Designing a minibinder against a bacterial 2Fe-2S ferredoxin-type domain-containing protein

Target sequence: MAELKVVDRDGIEHSIEGRTGISVMETLREVEWGVAAICGGMCSCATCHIYVEGDWMQRLPAPQPDEKELLQELSGYDPARSRLSCQVQFEESLSGLKVEIAPDE

Starting binder sequence: GHHFSIDSYIELIVKNYPPKRGRSKDYLREILEIAMEHPELRREMRETFYEVLRVEDRRRIRKIFREFFKRLLKVVRAR

Modelled complex:
Amino acid sequence: MAELKVVDRDGIEHSIEGRTGISVMETLREVEWGVAAICGGMCSCATCHIYVEGDWMQRLPAPQPDEKELLQELSGYDPARSRLSCQVQFEESLSGLKVEIAPDE
Amino acid sequence: GHHFSIDSYIELIVKNYPPKRGRSKDYLREILEIAMEHPELRREMRETFYEVLRVEDRRRIRKIFREFFKRLLKVVRAR
């Protein structure tokens, strides 16, 4: 079982089973306290914006140009931590990944 | 209309922001079907569709879509 550690918008910590083979967004859209993912992962909204804990950030692939461009437009953008969770594929090697759900824009 | 539809809206987004994951269009369709049930959101969705067709600037196109998605989110989360 692969674990995903999430801090929601109210600061509450959750440890949940992350679904492997799909994006982090696809797991987080299924919980009430999670992400809205209103564009379905098309990189045309910011509703799946998360902050990745620093040690984990280095283990993720670099964001592609469309993701970087959208993130840079966000008021909550933090270049050290910001990712769109729809662009982060979850897999067993990322078990224990810790993220925080960013505020709505 | 044969110009504006859920299918043509999705294709317009895909043309501008091709998804890397195969399920993205399915998730988007699900959400847009909710929007089409609300007359005001349907009107705004149509307006967004035709506005984007008249714009070539990629960053402006993204902002146009983002403004609609912000509106849709507020309605979905209302109450």

The site centers on a target loop that includes I38, C39, G40, M42, S44 and C45, a stretch offering both nonpolar surface and hydrogen-bonding groups. Around it lie the target's R29, L70 and the acidic E26, D66, E69, E73, D104 and E105. The 79-residue binder meets this surface with helices 1, 2 and 4 and the loop after helix 1. All structures and changes in binding described here are computed predictions, not laboratory measurements.

1. What does I13H do in helix 1 of the starting binder? It is expected to help. Isoleucine rests against target M42, and histidine keeps that contact while adding a hydrogen bond to target S44. A ring that can both pack and hydrogen-bond probably suits this mixed surface, though changes elsewhere, including a new salt bridge from binder E30 to target R29, may contribute. The swap is carried forward.

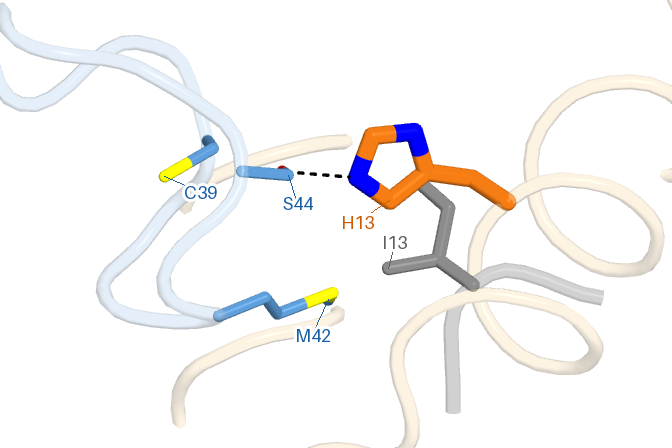
I13H beside target C39, M42 and S44, with the old side chain in gray, the new one in orange and target residues in blue. These views use one predicted model apiece and draw its polar contacts as dashes; the text counts only contacts that most of the models share.

2. How does Y27N, in helix 2, compare with the best design so far? This swap is expected to hurt badly. Tyrosine hydrogen-bonds to target E26 and lies against E26, R29 and G40. The variant cannot be placed reliably on the target, so its contacts are unknown, but asparagine is probably too small to cover that patch.

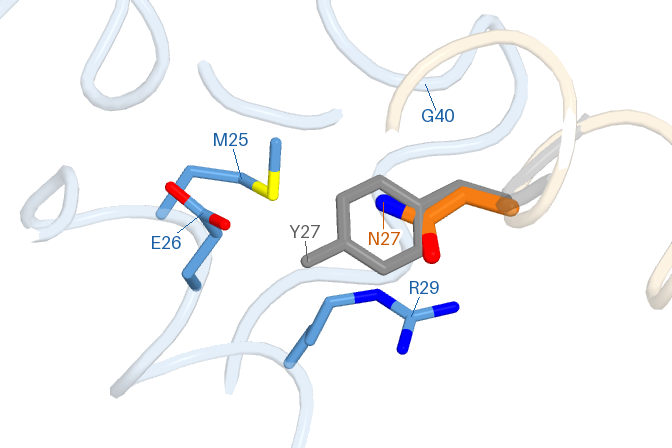
Y27N laid onto the earlier design's pose, near target M25, E26, R29 and G40.

3. What follows from Y17T, in the loop after helix 1? It is expected to hurt. Tyrosine packs against target M42 and S44, which threonine only grazes. Binder K20 also loses its salt bridge to target D66, and new contacts elsewhere apparently fail to make up for the missing ring.

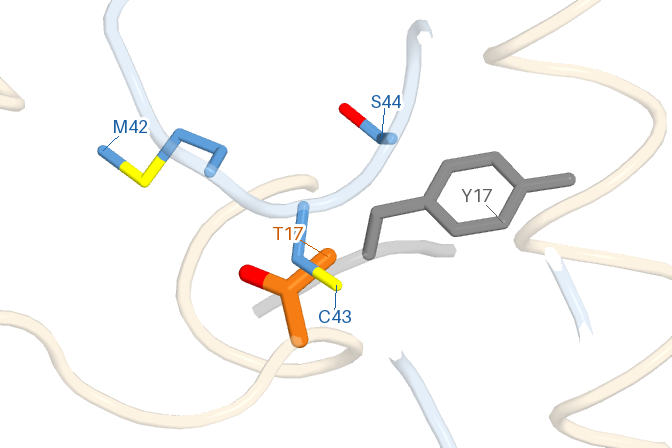
Y17T with target M42, C43 and S44.

4. And Y17R, at the same position? Arginine is expected to hurt severely. No dependable bound arrangement emerges to compare with tyrosine's. A flexible, charged chain is plausibly a poor substitute for a ring against the uncharged target M42 and S44.

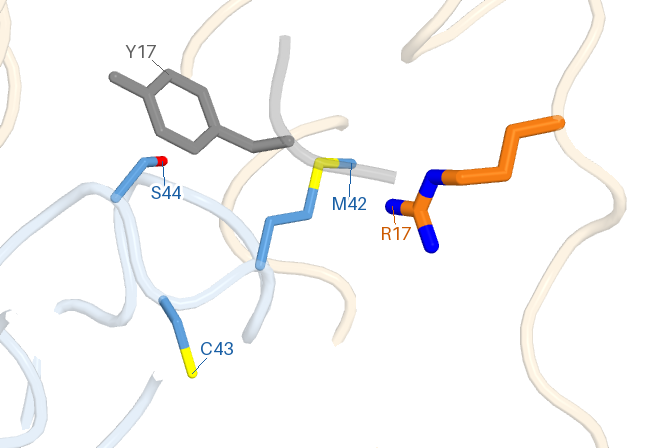
Y17R overlaid on the earlier design's pose, with target M42, C43 and S44.

5. Does R21V, further along that loop, matter? It is expected to make little difference, and R21 stays. Arginine forms a salt bridge with target E26 and a hydrogen bond to Q89, whereas valine leans on target E26 and C86. Either the trade is even or neither set of contacts contributes much.

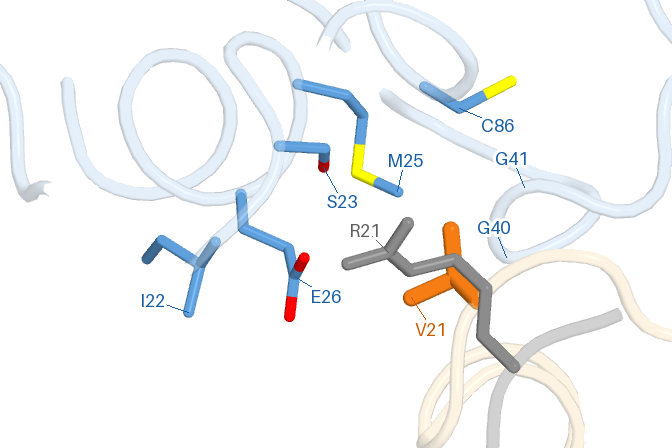
R21V among target residues including M25, E26 and C86.

6. What happens with L73M in helix 4? The swap is expected to hurt. Leucine touches target T47 and D104, while methionine keeps T47 and exchanges D104 for target A36 and I38. The contacts alone do not explain the result, though methionine's greater flexibility may carry a cost.

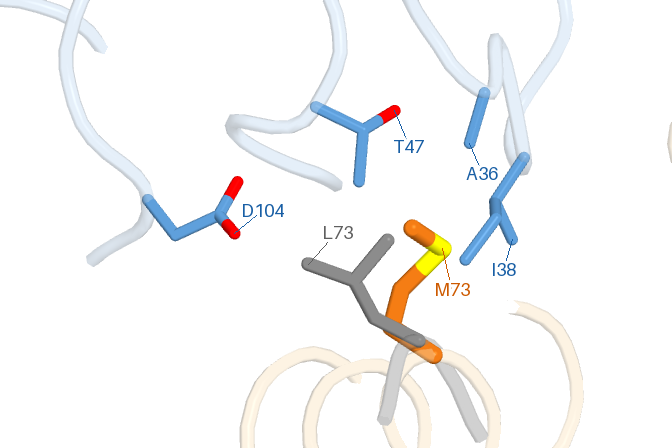
L73M with target A36, I38, T47 and D104.

7. How does the loop swap K20M fare? It is expected to hurt. Lysine makes a salt bridge with target D66 and a hydrogen bond to Q87. Methionine settles on target M42 instead, the binder shifts, and binder V14, P19 and S24 lose their packing on M42. Lysine's polar links may therefore help hold the binder in position.

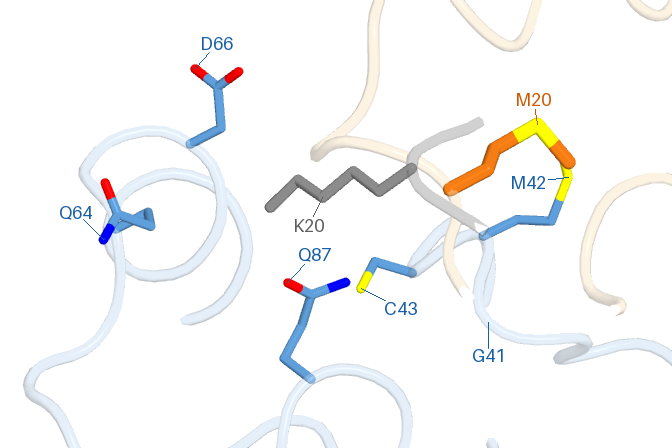
K20M near target M42, Q64, D66 and Q87.

8. What is the effect of R62Y in helix 4? Tyrosine here is expected to hurt. Arginine pairs with target E69 and E73 while lying against L70. Tyrosine packs against target S44 and L70 but cannot form salt bridges, and binder R66 loses its own bridge to target E73. This acidic patch seems to prefer a positive charge.

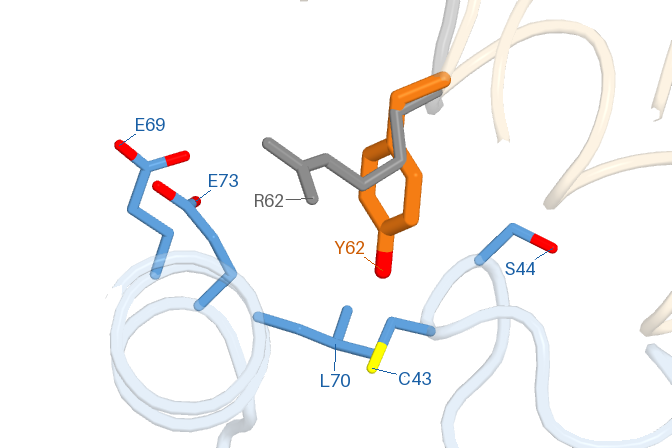
R62Y with target S44, E69, L70 and E73.

9. Where does Y17F leave the design? It is expected to help greatly, and it joins I13H in the best design so far. Tyrosine contacts target M42 and S44, while phenylalanine in this variant contacts S44, which binder R62 now also touches. These small shifts hardly explain so large a gain. Taken with the threonine and arginine variants, the result suggests that the position favors an aromatic ring without a hydroxyl, perhaps because that group is costly to bury.

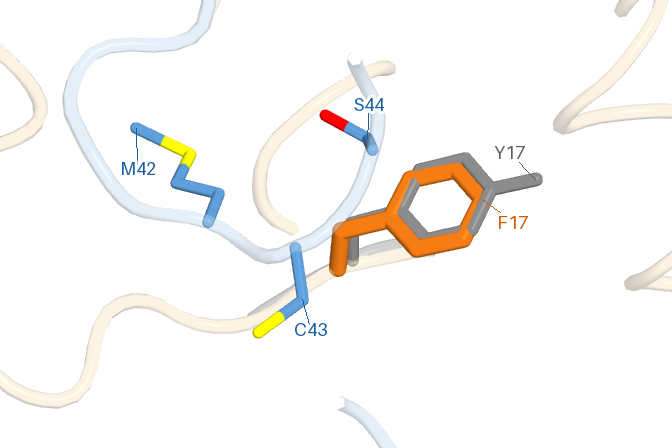
Y17F with target M42, C43 and S44.

10. What does L72W bring to helix 4? It is expected to hurt a great deal. Leucine and tryptophan both sit against target I38, but in the variant binder K70 and L73 lose touch with target E105 and D104, respectively. The bulky ring may disturb the seating of the helix without finding a new partner.

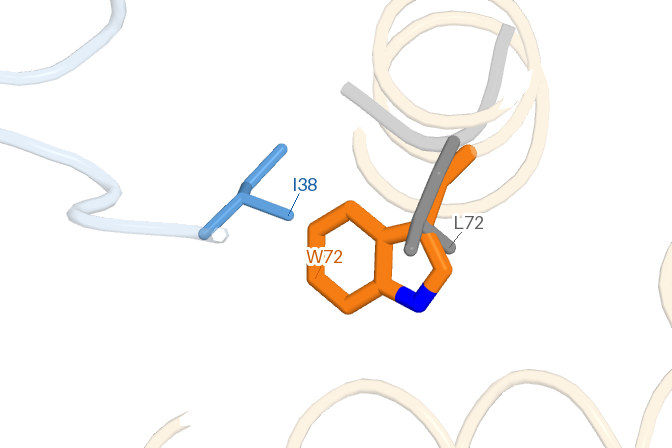
L72W beside target I38.

11. How does the binder respond to R21S in the loop? Binding is expected to stay about level, and the swap is not kept. Arginine's hydrogen bond to target Q89 disappears, and serine merely brushes target E26. Together with R21V, this suggests that position 21 adds little to the interface.

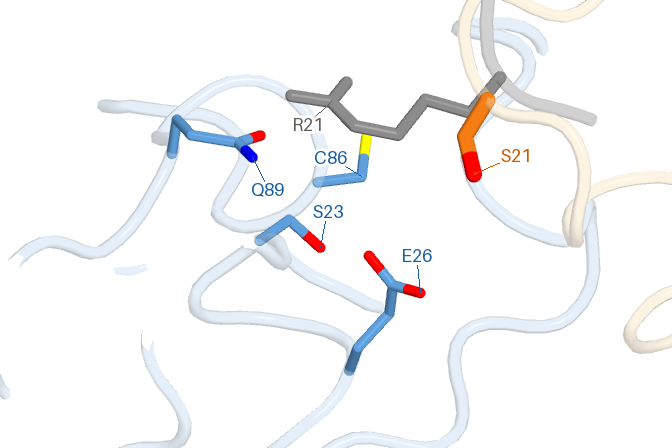
R21S with target S23, E26, C86 and Q89.

12. What comes of R66F in helix 4? The change is expected to hurt. Arginine rests on target L70 and forms salt bridges with E73 and E105. Phenylalanine spreads over target C45, A46, L70, L74 and E105, while binder F17 leaves target S44 and binder K20 loses its bridge to target D66. As at position 62, added packing does not appear to repay the lost charge pairing.

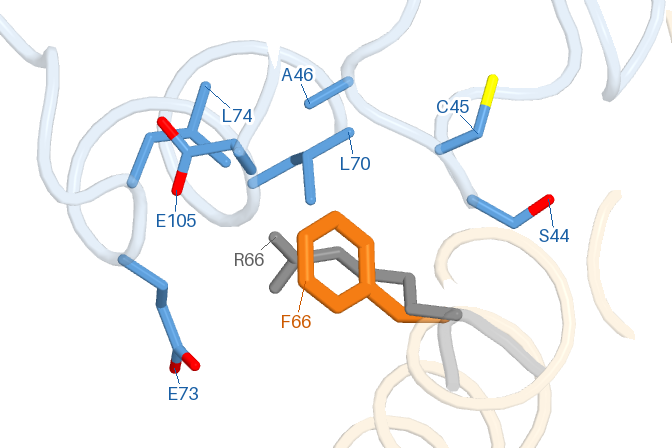
R66F among target C45, A46, L70, E73, L74 and E105.

13. Does S24A, in helix 2, change the prediction? It is expected to be roughly neutral, so S24 remains. Serine hydrogen-bonds to the backbone of target G40 and packs against M42, and alanine retains only the packing. The bond seems dispensable, although a new contact between binder R66 and target C45 could offset its loss.

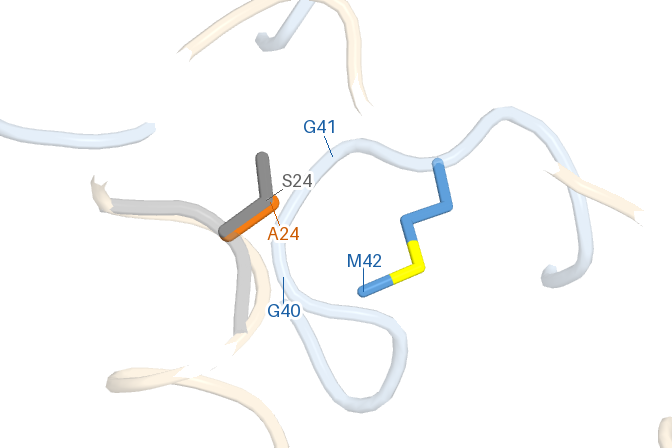
S24A with target G40, G41 and M42.

14. What about I31H, later in helix 2? This swap is expected to help and is carried forward with I13H/Y17F. Isoleucine simply packs against target I38. Histidine does so too, and also hydrogen-bonds to the backbone of target A36 and I38, probably satisfying polar groups that a hydrocarbon cannot. Elsewhere, binder R59 gains a salt bridge with target E69, and binder V76 reaches target I38.

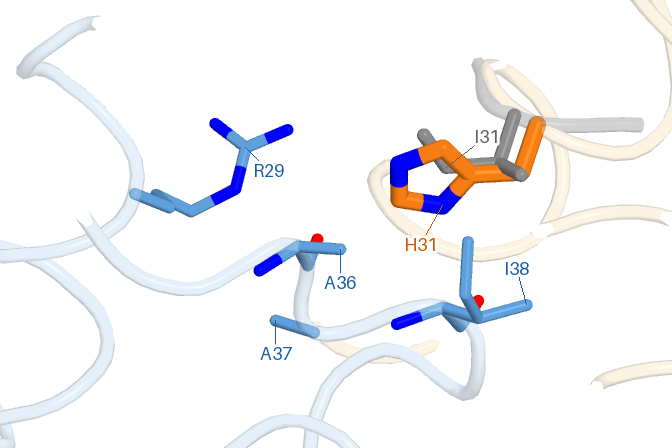
I31H with target R29, A36, A37 and I38.

15. How does R23N, just before helix 2, compare? No real change is expected, and the best design so far stands. Both side chains only skim target E26, so there is probably little to lose. Binder R21 gains a salt bridge to that same glutamate without evident benefit.

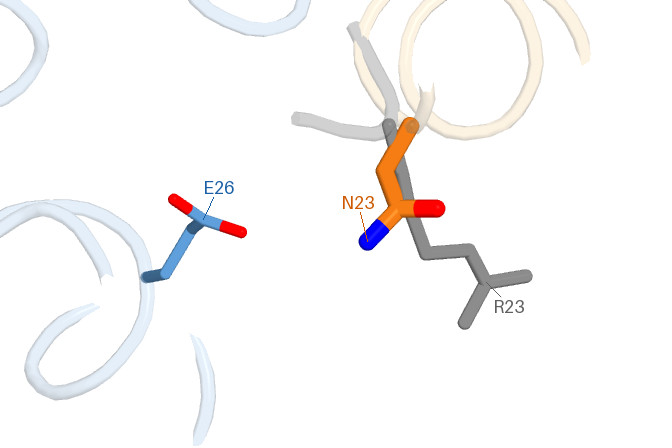
R23N beside target E26.

16. What does R77I do in helix 4? It is expected neither to help nor to hurt, and R77 is retained. Arginine pairs with target D104 but also sits near the positive target R9, whereas isoleucine scarcely reaches D104. Removing an attraction and a repulsion together may cancel out. Binder H31 also loses its hydrogen bond to the backbone of target A36.

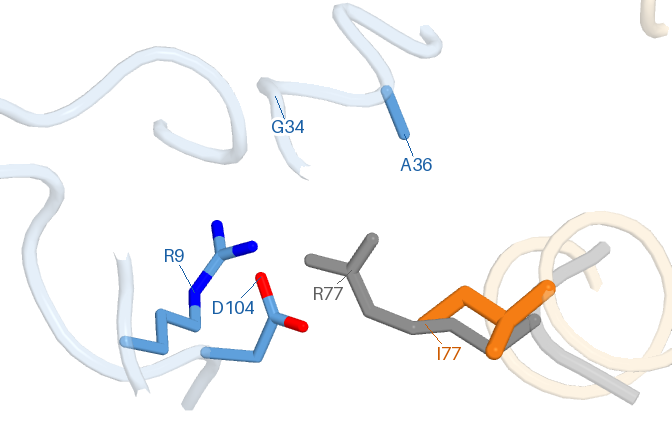
R77I with target R9, G34, A36 and D104.

17. How does K63Y play out in helix 4? It is expected to leave binding much the same and is not adopted. Lysine makes only glancing contact with target E73, and tyrosine finds no consistent partner, which suggests a position at the margin of the interface.

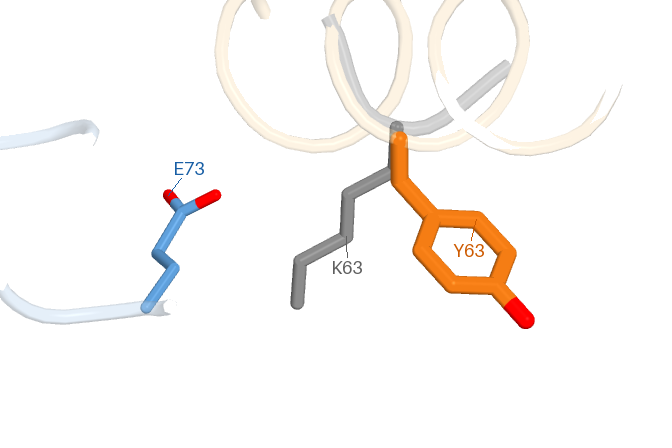
K63Y beside target E73.

The best design overall carries I13H/Y17F/I31H. Its interface is modelled with confidence, and it is predicted to bind far better than the starting design.

Final binder sequence: GHHFSIDSYIELHVKNFPPKRGRSKDYLREHLEIAMEHPELRREMRETFYEVLRVEDRRRIRKIFREFFKRLLKVVRAR

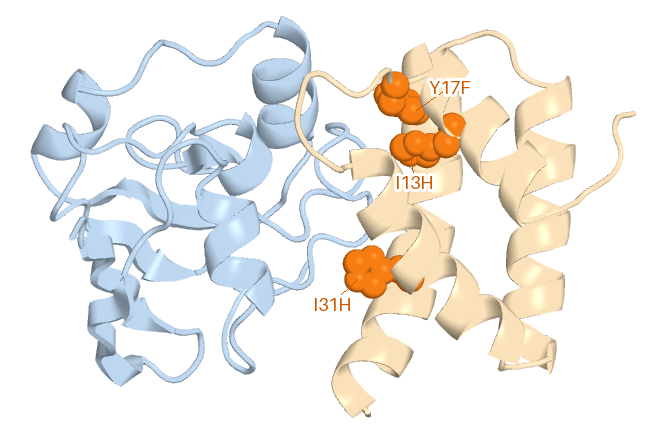
The whole final complex, with the target in pale blue, the binder in pale orange and the side chains that differ from the start as orange spheres.

The predictions favor a binder that covers the target's central loop with well-fitted rings. Histidine suits binder positions 13 and 31, where it packs against target M42 and I38, respectively, and adds hydrogen bonds. Phenylalanine is the best residue tried at binder position 17, beside target M42 and S44, and tyrosine is favored at position 27, across target E26, R29 and G40. Leucine is preferred at binder positions 72 and 73, near target I38. Binder V14, P19, L28, F69 and V76 complete the nonpolar cover, though no variant tests them.

Around that core, the predictions favor positive side chains facing the target's acids: binder K20 toward target D66, and binder R62 and R66 toward the patch formed by target E69 and E73. Binder positions 21, 23, 24, 63 and 77 tolerate the swaps tried. The changes predicted to be worth avoiding are removing the ring at 17 or 27, trading the charge at 20, 62 or 66 for packing, and replacing leucine with bulky tryptophan at 72 or flexible methionine at 73.